The target is a SigE family RNA polymerase sigma factor from Actinomycetes.

Target sequence: MTSRDLDFSEYFAARVQRFRRLAFAMCGDWHAAEDLVQAMFVQLYRRWRRVRPDTVDAYARRILLNGFLSGRRTAGREQVTAEPPERPARPAYDSHERLDLERVLGTLTPRQRAMVVLRFLEDLPVTEVAGLLGVAEGTVKSQTARGVEALRAVLPAPKTPKTPKTSKTREC

Starting nanobody, numbered sequentially along the chain: QVQLQESGGGLVQAGGSLRLSCAVSGISLRDAAMYWYRQAPGKQRELVAIIILLILTKYADSAKGRFTISRDNTKNTVYLQMDNLKPEDTAVYYCNAKVKDTGYWGQGTQVTVSS

Predicted structure:
């Protein structure tokens, strides 16, 4: 057992829930999301000695995205075993917010959904999302703008706790 | 609330075997890196084995070829099969889970190997 094995285990622990959430936001299905995340970490481990710490998150996201976008071609794989499925007894208001977001994301094409998820769950800049998906920056801007408008139409308007301004003012 | 409970320790003669169990509640094994550590009297705690899903199983040099870490997701339990035990394997064995930046420890189970 090497220090790189321990480093990988710590990276896994630090990131798996975030990547699972990202995968679920894209897939909409916990079985598919779990399979996607496991396949990504397997591939990441195989190359672990070559991946630089400052680029590992970007590399992992690229693996996950490529697997998601190509997953329809070879879906028959892993045991379709029922994971401990769900937590049916979630708090109502928490479940309500998650369900509304999942519905809106489900109306997007797979590529649109990936763009929105990368921009808003991962806070990636447009240039990076464009590079990850192999599309023009203008495409990312237009597709995420459409996704944002759809989300705003479904979600309650949040109170803006700061930024007042007694006049209508700044355009930013 | 996260809890880890080890069991399966005991007294065994050199050359014998034991199977340790770590029952986990409050988190899913899918979310954690799982470890076995041990601490012999007067020594620092040392890492014995690592398991993550089906991705990684690794062992300290002292455990390779004799110890096997495994898991059962339906029971949310991690195991350490210890074969060909030696007196120097005598220690308290601890299960450890790391989730994000937080580590959780069990109370430990004593393994004593007599010569």
């Amino acid at each position: 057992m090497t220090s790189r094995d321990l480093d990988f285990s710590e990276y896994f622990a630090a990131r798996v829930q975030r990547f699972r959430r990202l995968a679920f936001a894209m897939c909409g299905d916990w079985h598919a999301a779990e399979d996607l995340v496991q396949a990504m970490f397997v591939q990441l481990y195989r190359r672990w000695r070559r991946v630089r710490p400052d680029t590992v998150d970007a590399y992992a996201r690229r693996i996950l995205l490529n697997g998601f976008l190509s997953g329809r071609r070879t879906a028959g794989r892993e045991q379709v075993t029922a994971e401990p499925p769900e937590r049916p007894a979630r708090p109502a208001y928490d479940s309500h917010e998650r369900l509304d977001l999942e519905r809106v994301l489900g109306t997007l094409t797979p590529r649109q959904r990936a763009m929105v998820v990368l921009r808003f769950l991962e806070d990636l800049p447009v240039t990076e999302v464009a590079g990850l998906l192999g599309v023009a920056e203008g495409t990312v801007k237009s597709q995420t703008a459409r996704g944002v408008e759809a989300l705003r139409a479904v979600l309650p308007a949040p109170k803006t706790p700061k930024t007042p301004k007694t006049s209508k003012t700044r355009e930013c | 609330q996260v809890q880890l409970q080890e069991s399966g320790g005991g007294l065994v003669q050199a050359g014998g075997s034991l199977r340790l169990s770590c029952a986990v509640s409050g988190i899913s094994l899918r979310d954690a890196a799982m470890y076995w550590y041990r601490q012999a009297p007067g020594k620092q705690r040392e890492l014995v084995a690592i398991i993550i899903l089906l991705i990684l199983t690794k062992y300290a040099d002292s455990a390779k070829g004799r110890f096997t870490i495994s898991r059962d997701n339906t029971k949310n339990t991690v195991y350490l099969q210890m074969d060909n035990l030696k007196p120097e394997d005598t220690a308290v064995y601890y299960c450890n889970a790391k989730v994000k930046d937080t580590g959780y420890w069990g109370q430990g189970t004593q393994v004593t190997v007599s010569s």

Every structure and every effect on binding described here comes from computational prediction, not from measurement.

## Step 1: I50F

What does I50F, in the binder's CDR2, do to predicted binding?

Result: The predicted effect is positive, and the mutant becomes the parent. Ile50 packs against target Met1 and Leu6, whereas Phe50 lies against Met1, Asp5 and Ser9. The broad ring may cover the start of this target helix more fully. Nearby, binder Leu53 reaches target Gln38 and binder Lys58 gains a hydrogen bond to target Tyr45, while binder Ile55 loses target Phe41.

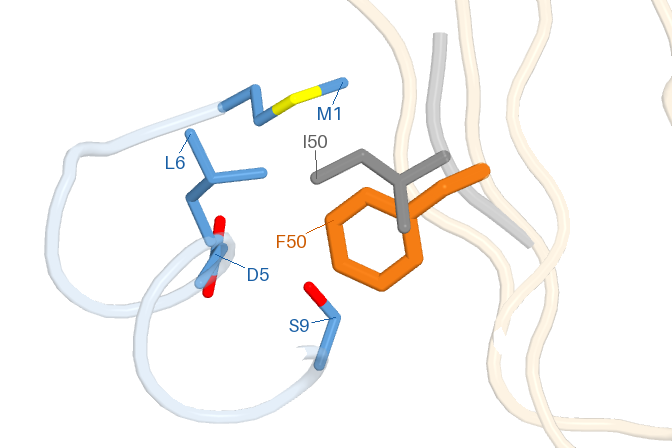
I50F beside target Met1, Asp5, Leu6 and Ser9, with the old side chain gray, the new one orange and target residues blue. Dashes in these pictures mark polar contacts in a single prediction; the text counts only contacts that most of the models share.

## Step 2: L53V

Does shortening a CDR2 side chain with L53V matter?

Result: L53V is predicted to be neutral and is not kept. Valine touches target Phe12 and Gln38 just as leucine does, so the extra carbon appears dispensable.

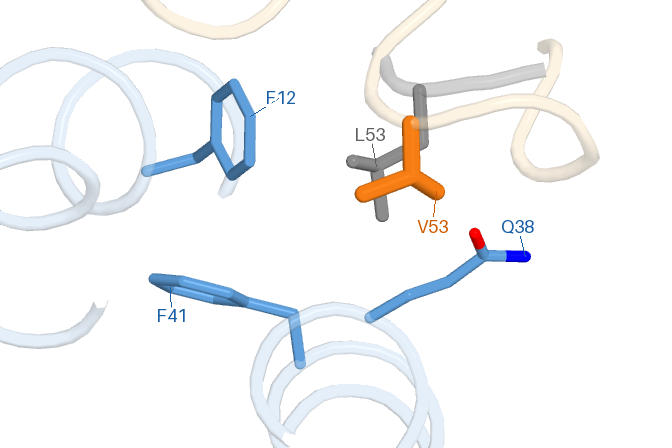
L53V with target Phe12, Gln38 and Phe41.

## Step 3: K100R

How does K100R, which preserves a positive charge in CDR3, compare with the parent?

Result: It is predicted to bind about equally well, so Lys100 stays. Both residues form a backbone-to-backbone hydrogen bond with target Ala13. Arg100 and binder Asp31 each gain a hydrogen bond to target Gln17, with no evident benefit.

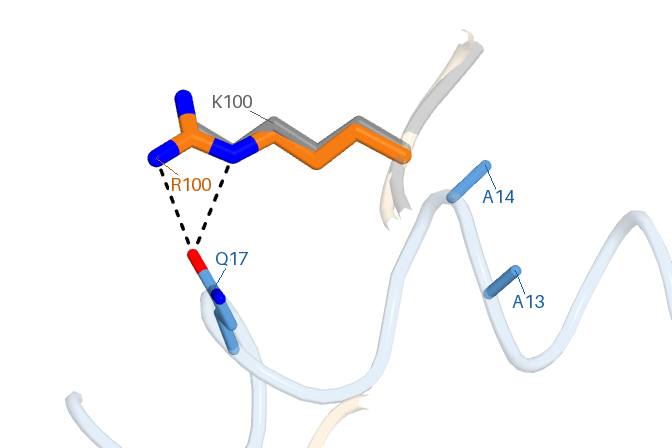
K100R with target Ala13, Ala14 and Gln17.

## Step 4: Y59Q + K98R

What happens when Y59Q in CDR2 is combined with K98R in CDR3?

Result: The double mutant is a much poorer predicted binder and is discarded. Binder Tyr59 makes a backbone-to-backbone hydrogen bond with target Met1, but Gln59 only grazes that residue. Arg98 forms a salt bridge with target Glu10 in place of Lys98's packing on Ala13. The lost hydrogen bond is a plausible cause, although the two mutations cannot be separated.

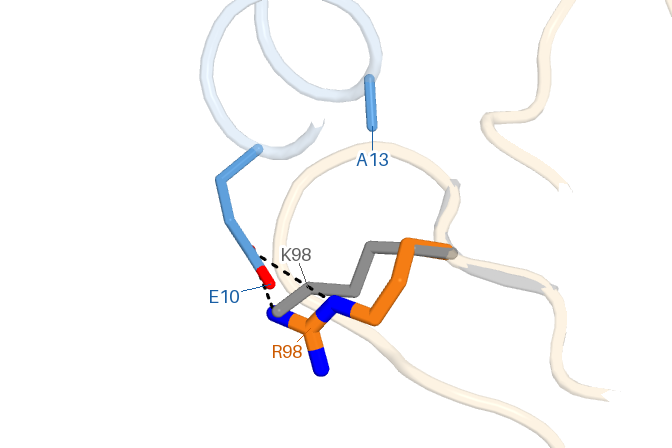
K98R with target Glu10 and Ala13.

## Step 5: Y35L

What is the effect of replacing a CDR1 aromatic through Y35L?

Result: Predicted binding is essentially unchanged, and the parent stands. Tyr35 packs on target Ser9 and hydrogen-bonds to it, while Leu35 hardly reaches Leu6 or Ser9. Binder Phe50 also loses Ser9, and binder Lys58 loses target Tyr45. New packing may compensate: binder Leu56 meets target Phe41, and binder Lys98 meets target Ser9 and Glu10.

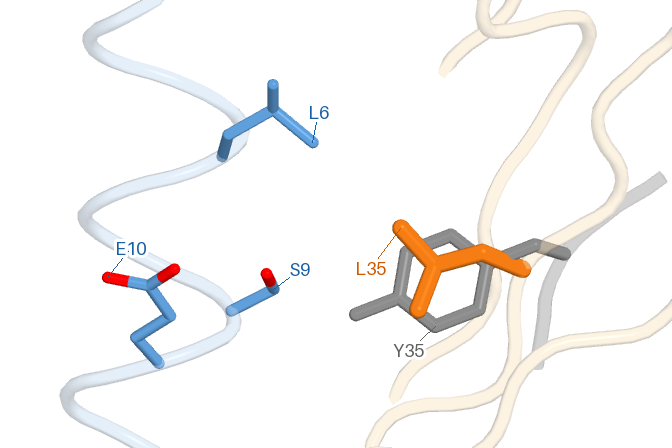
Y35L with target Leu6, Ser9 and Glu10.

## Step 6: R30K

Does the binder distinguish between basic residues when R30K is made in CDR1?

Result: The swap is predicted to be neutral and is set aside. Both residues hydrogen-bond to target Arg20 through the backbone, an interaction that should need no particular side chain.

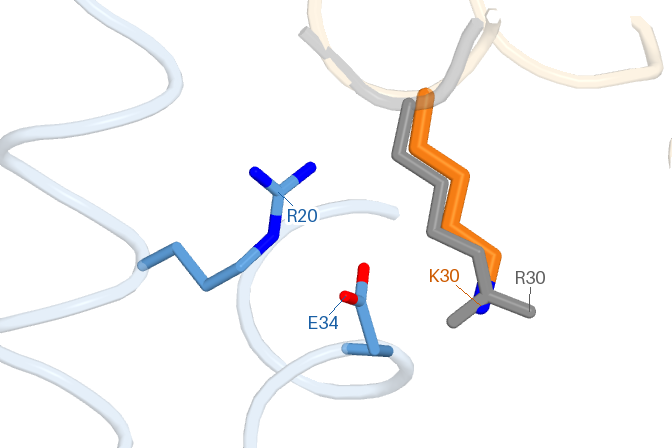
R30K with target Arg20 and Glu34.

## Step 7: R30P + Y59F

How does the binder fare with R30P in CDR1 and Y59F in CDR2?

Result: The pair is expected to leave affinity about the same, and neither mutation is retained. Pro30 keeps the backbone hydrogen bond to target Arg20, and Phe59 keeps the one to target Met1. Neither the charge at binder position 30 nor the hydroxyl at 59 seems necessary.

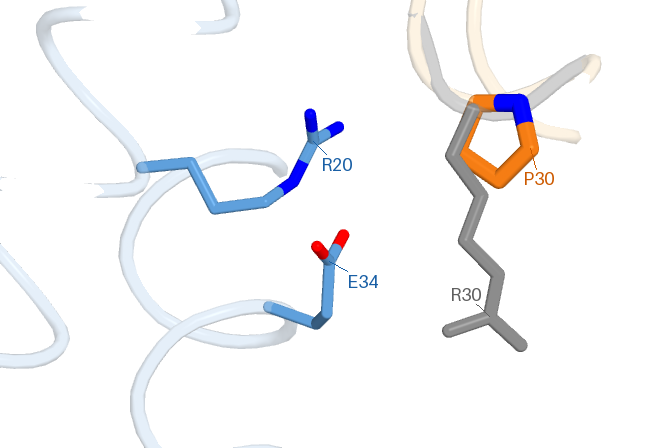
R30P with target Arg20 and Glu34.

## Step 8: A33K + L53V

What follows from pairing A33K in CDR1 with L53V in CDR2?

Result: This variant is predicted to bind far worse and is dropped. In the parent, Ala33 rests on target Ser9 and Leu53 on target Phe12 and Gln38; the variant has no reliable modelled placement. Because L53V alone is neutral, A33K is the likely cause. A long, charged lysine probably cannot fit where a methyl group meets the helix.

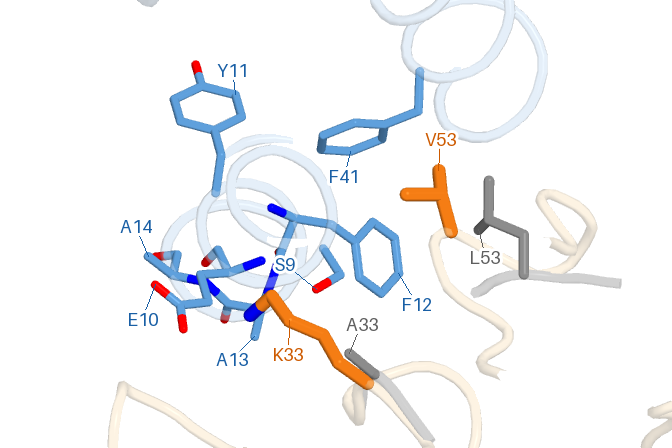
A33K + L53V laid onto the parent's pose, with target residues including Ser9, Phe12, Ala13 and Phe41.

## Step 9: L56V

What does the leucine-to-valine change L56V do in CDR2?

Result: The predicted effect is strongly negative, so Leu56 remains. It packs against target Phe8 and Tyr45, and with valine the complex cannot be modelled confidently. The shorter, beta-branched side chain may fail to reach these rings or may distort the loop.

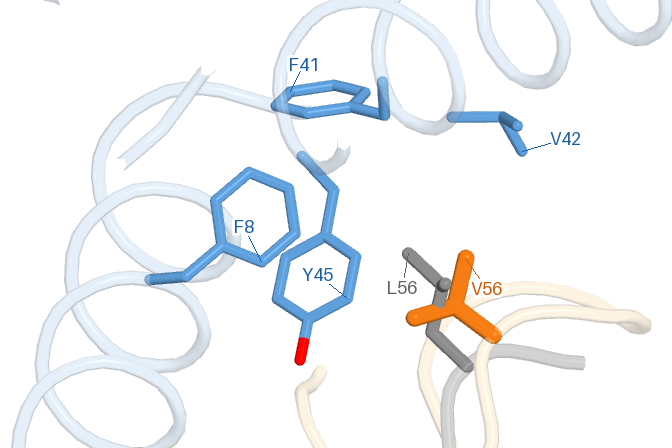
L56V with target Phe8, Phe41, Val42 and Tyr45.

## Step 10: A33H

How does A33H, alone in CDR1, affect the prediction?

Result: A33H is predicted to be highly deleterious and is rejected. Ala33's contact with target Ser9 gives way to a complex with no dependable pose. Histidine is bulky but usually uncharged, so together with the lysine result this suggests that size is the problem.

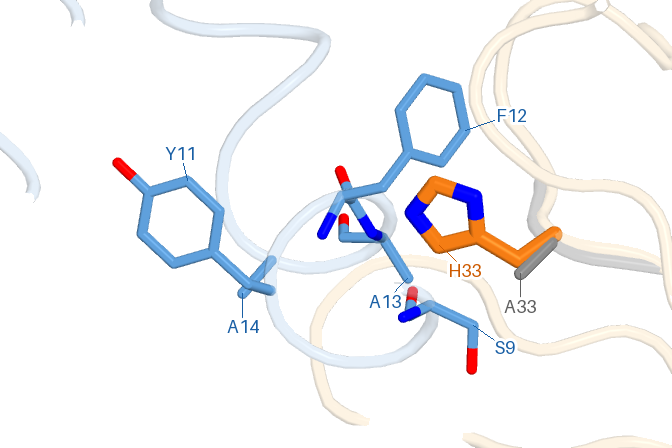
A33H laid onto the parent's pose, with target Ser9, Tyr11, Phe12, Ala13 and Ala14.

## Step 11: K100G

What happens when K100G removes a CDR3 side chain entirely?

Result: K100G is expected to enhance affinity, and it joins I50F in the new parent. Gly100 preserves the backbone hydrogen bond with target Ala13. Binder Asp31 gains a hydrogen bond to target Gln17, but it also does so with the neutral K100R, so the contacts do not explain the gain. Glycine may let the loop settle more comfortably against the helix.

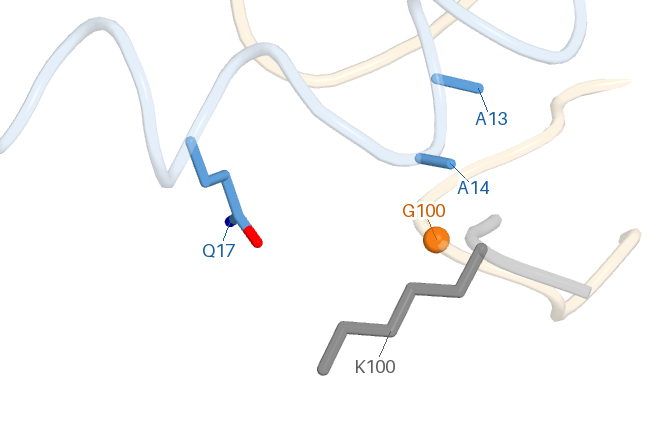
K100G with target Ala13, Ala14 and Gln17.

## Step 12: L56A + Y59E

How do two CDR2 mutations, L56A + Y59E, perform together?

Result: They give a far poorer predicted binder, and the parent is unchanged. In this parent, Leu56 packs on target Val42 and Tyr59 bonds to the backbone of target Met1. The mutant has no trustworthy pose. Shortening residue 56 could suffice, given L56V, but Glu59 may contribute too.

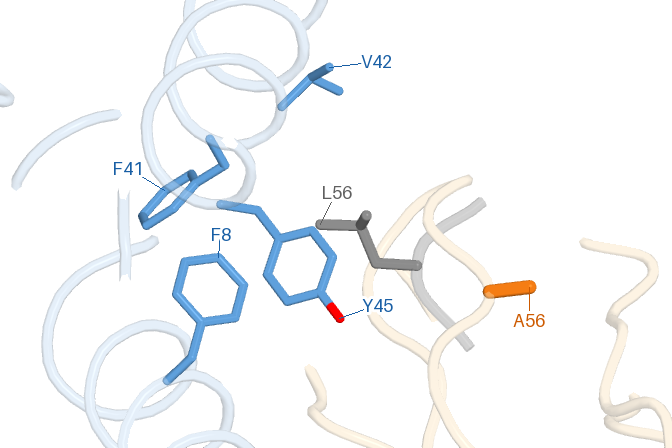
L56A with target Phe8, Phe41, Val42 and Tyr45.

## Step 13: D31Y

What comes of exchanging an acid for an aromatic with D31Y in CDR1?

Result: D31Y is expected to reduce affinity and is not adopted. Asp31 forms a salt bridge with target Arg20 and a hydrogen bond with target Gln17. Tyr31 merely packs on both, and binder Arg30 loses its backbone bond to Arg20. Binder Leu47 and Phe50 gain packing on target Leu6, and binder Ile52 on target Ser9, but this apparently cannot replace the polar interactions.

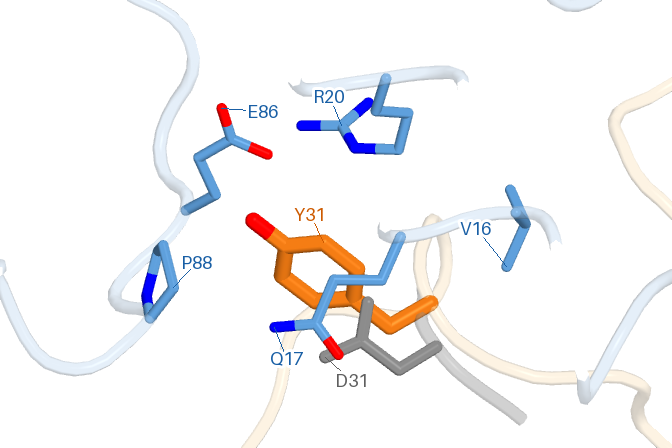
D31Y with target residues including Val16, Gln17 and Arg20.

## Step 14: A32I + Y59R

What is the outcome of A32I in CDR1 together with Y59R in CDR2?

Result: The combination is predicted to bind much worse and is not carried forward. Binder Ala32 only brushes target Phe12, while Tyr59 holds the backbone of target Met1. No credible pose emerges for the mutant. Isoleucine might crowd CDR1, or arginine might unsettle the Met1 contact, but neither is tested alone.

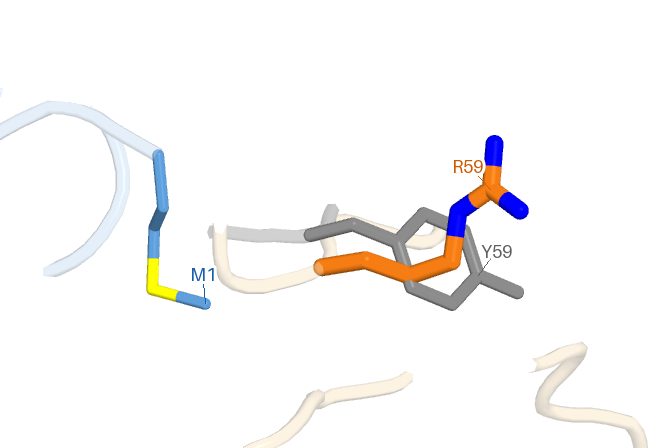
Y59R with target Met1.

## Step 15: L54V + I55P

What do the neighboring CDR2 mutations L54V + I55P do?

Result: The pair is predicted to be beneficial, and both enter the parent. Leu54 scarcely contacts target Gln38, whereas Val54 packs on target Phe41 and Val42. Ile55 packs on target Gln38 and Val42, but Pro55 only skims Gln38. The hydrophobic contact thus moves from binder position 55 to 54. Proline may shape the loop so that valine faces the helix, though the credit belongs to the pair.

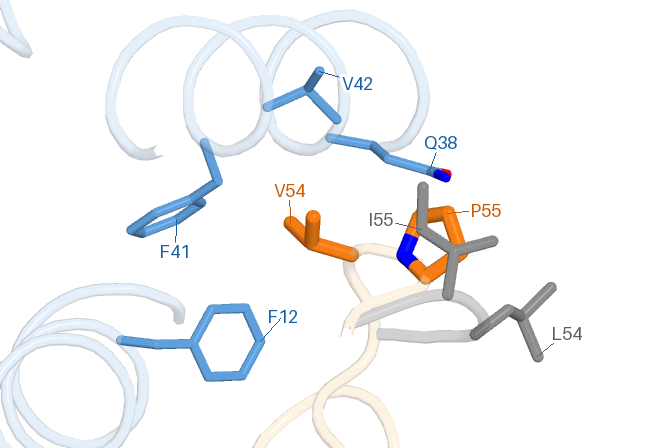
L54V + I55P, with the old binder laid onto the new pose beside target Phe12, Gln38, Phe41 and Val42.

## Step 16: A33L + I52V

What if A33L enlarges a CDR1 residue while I52V shrinks one in CDR2?

Result: The predicted effect is severely negative, and both are discarded. In the parent, Ala33 touches target Ser9, and Ile52 packs on target Phe8, Ser9 and Phe12. The variant cannot be placed with confidence. Crowding at binder position 33 would fit the lysine and histidine results, but lost packing at 52 may also matter.

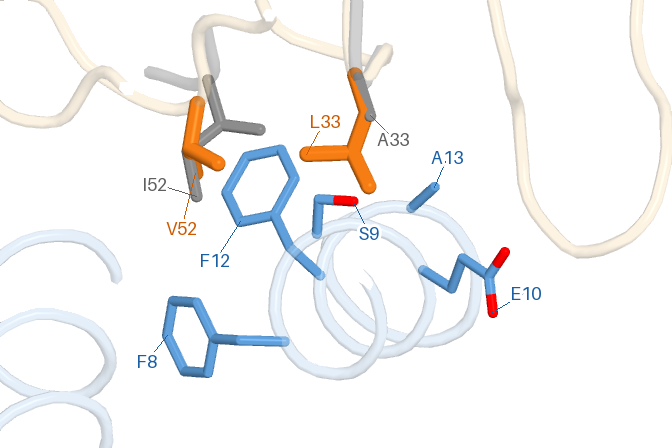
A33L + I52V laid onto the parent's pose, with target Phe8, Ser9, Glu10, Phe12 and Ala13.

## Step 17: R30L + L53D

How does the binder respond to R30L in CDR1 plus L53D in CDR2?

Result: It is predicted to bind about as well as the parent, which is retained. Leu30 keeps the backbone hydrogen bond to target Arg20. Asp53 gives up leucine's packing on target Phe12 and lies only loosely near Phe12, Arg20 and Gln38, while binder Asp31 loses its hydrogen bond to target Gln17. These lost contacts seem to contribute little.

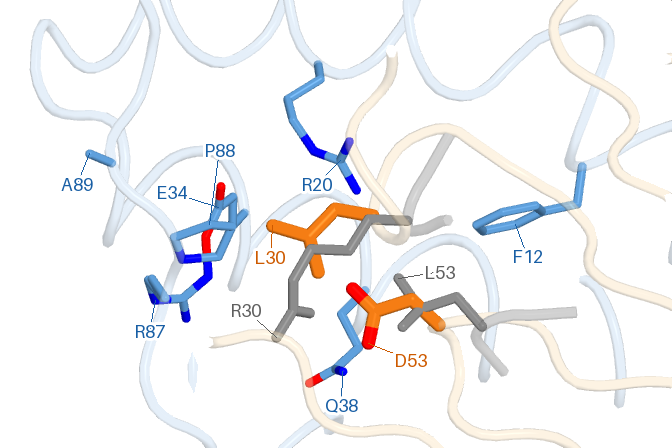
R30L + L53D with target residues including Phe12, Arg20, Glu34 and Gln38.

## Step 18: F50I

What does F50I, restoring the original CDR2 residue, do in the current parent?

Result: The reversion is predicted to be deleterious, so Phe50 stays. Ile50 touches target Met1 and Asp5 but misses Ser9, and binder Val54 loses target Phe41. Phenylalanine is thus favored in two backgrounds, perhaps because its ring both fills space and helps position CDR2.

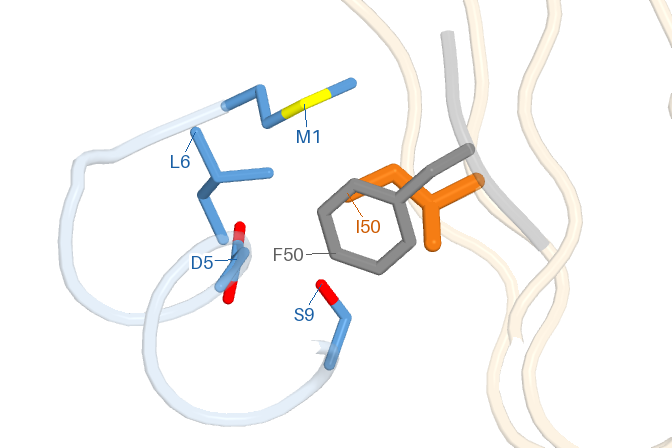
F50I with target Met1, Asp5, Leu6 and Ser9.

## The final design and what the target favors

The best design carries I50F + L54V + I55P + K100G. It is a much better predicted binder than the starting nanobody, although confidence in its modelled interface is only moderate.

Final sequence: QVQLQESGGGLVQAGGSLRLSCAVSGISLRDAAMYWYRQAPGKQRELVAFIILVPLTKYADSAKGRFTISRDNTKNTVYLQMDNLKPEDTAVYYCNAKVGDTGYWGQGTQVTVSS

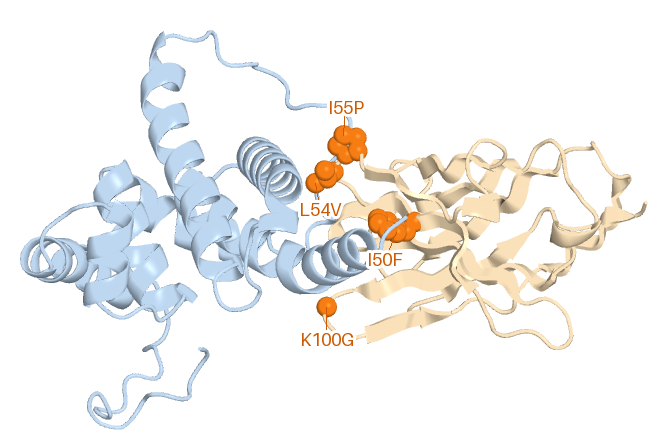
The final complex, with the target pale blue, the binder pale orange and side chains that differ from the start as orange spheres.

The predictions favor a largely hydrophobic CDR2. Binder position 50 prefers phenylalanine to isoleucine against target Met1, Asp5 and Ser9. Binder Ile52 covers target Phe8, Ser9 and Phe12, and position 56 favors a full-length leucine against target Phe8 and Tyr45. Binder Val54, paired with Pro55, supplies the packing on target Phe41 and Val42.

Elsewhere, the predictions favor small or polar residues: alanine at binder position 33 against target Ser9, aspartate at 31 opposite target Arg20, and glycine at 100 beside target Ala13. Binder Tyr59 bonds to the backbone of target Met1, and phenylalanine also serves there. Binder positions 30 and 53 accept varied side chains, and 35 tolerates leucine.

The changes to avoid are bulk at binder position 33, a shorter side chain at 56 and trading the Asp31 salt bridge for aromatic packing. Non-aromatic residues at 59 also warrant caution: every variant carrying one is a much poorer predicted binder, though each has a second mutation.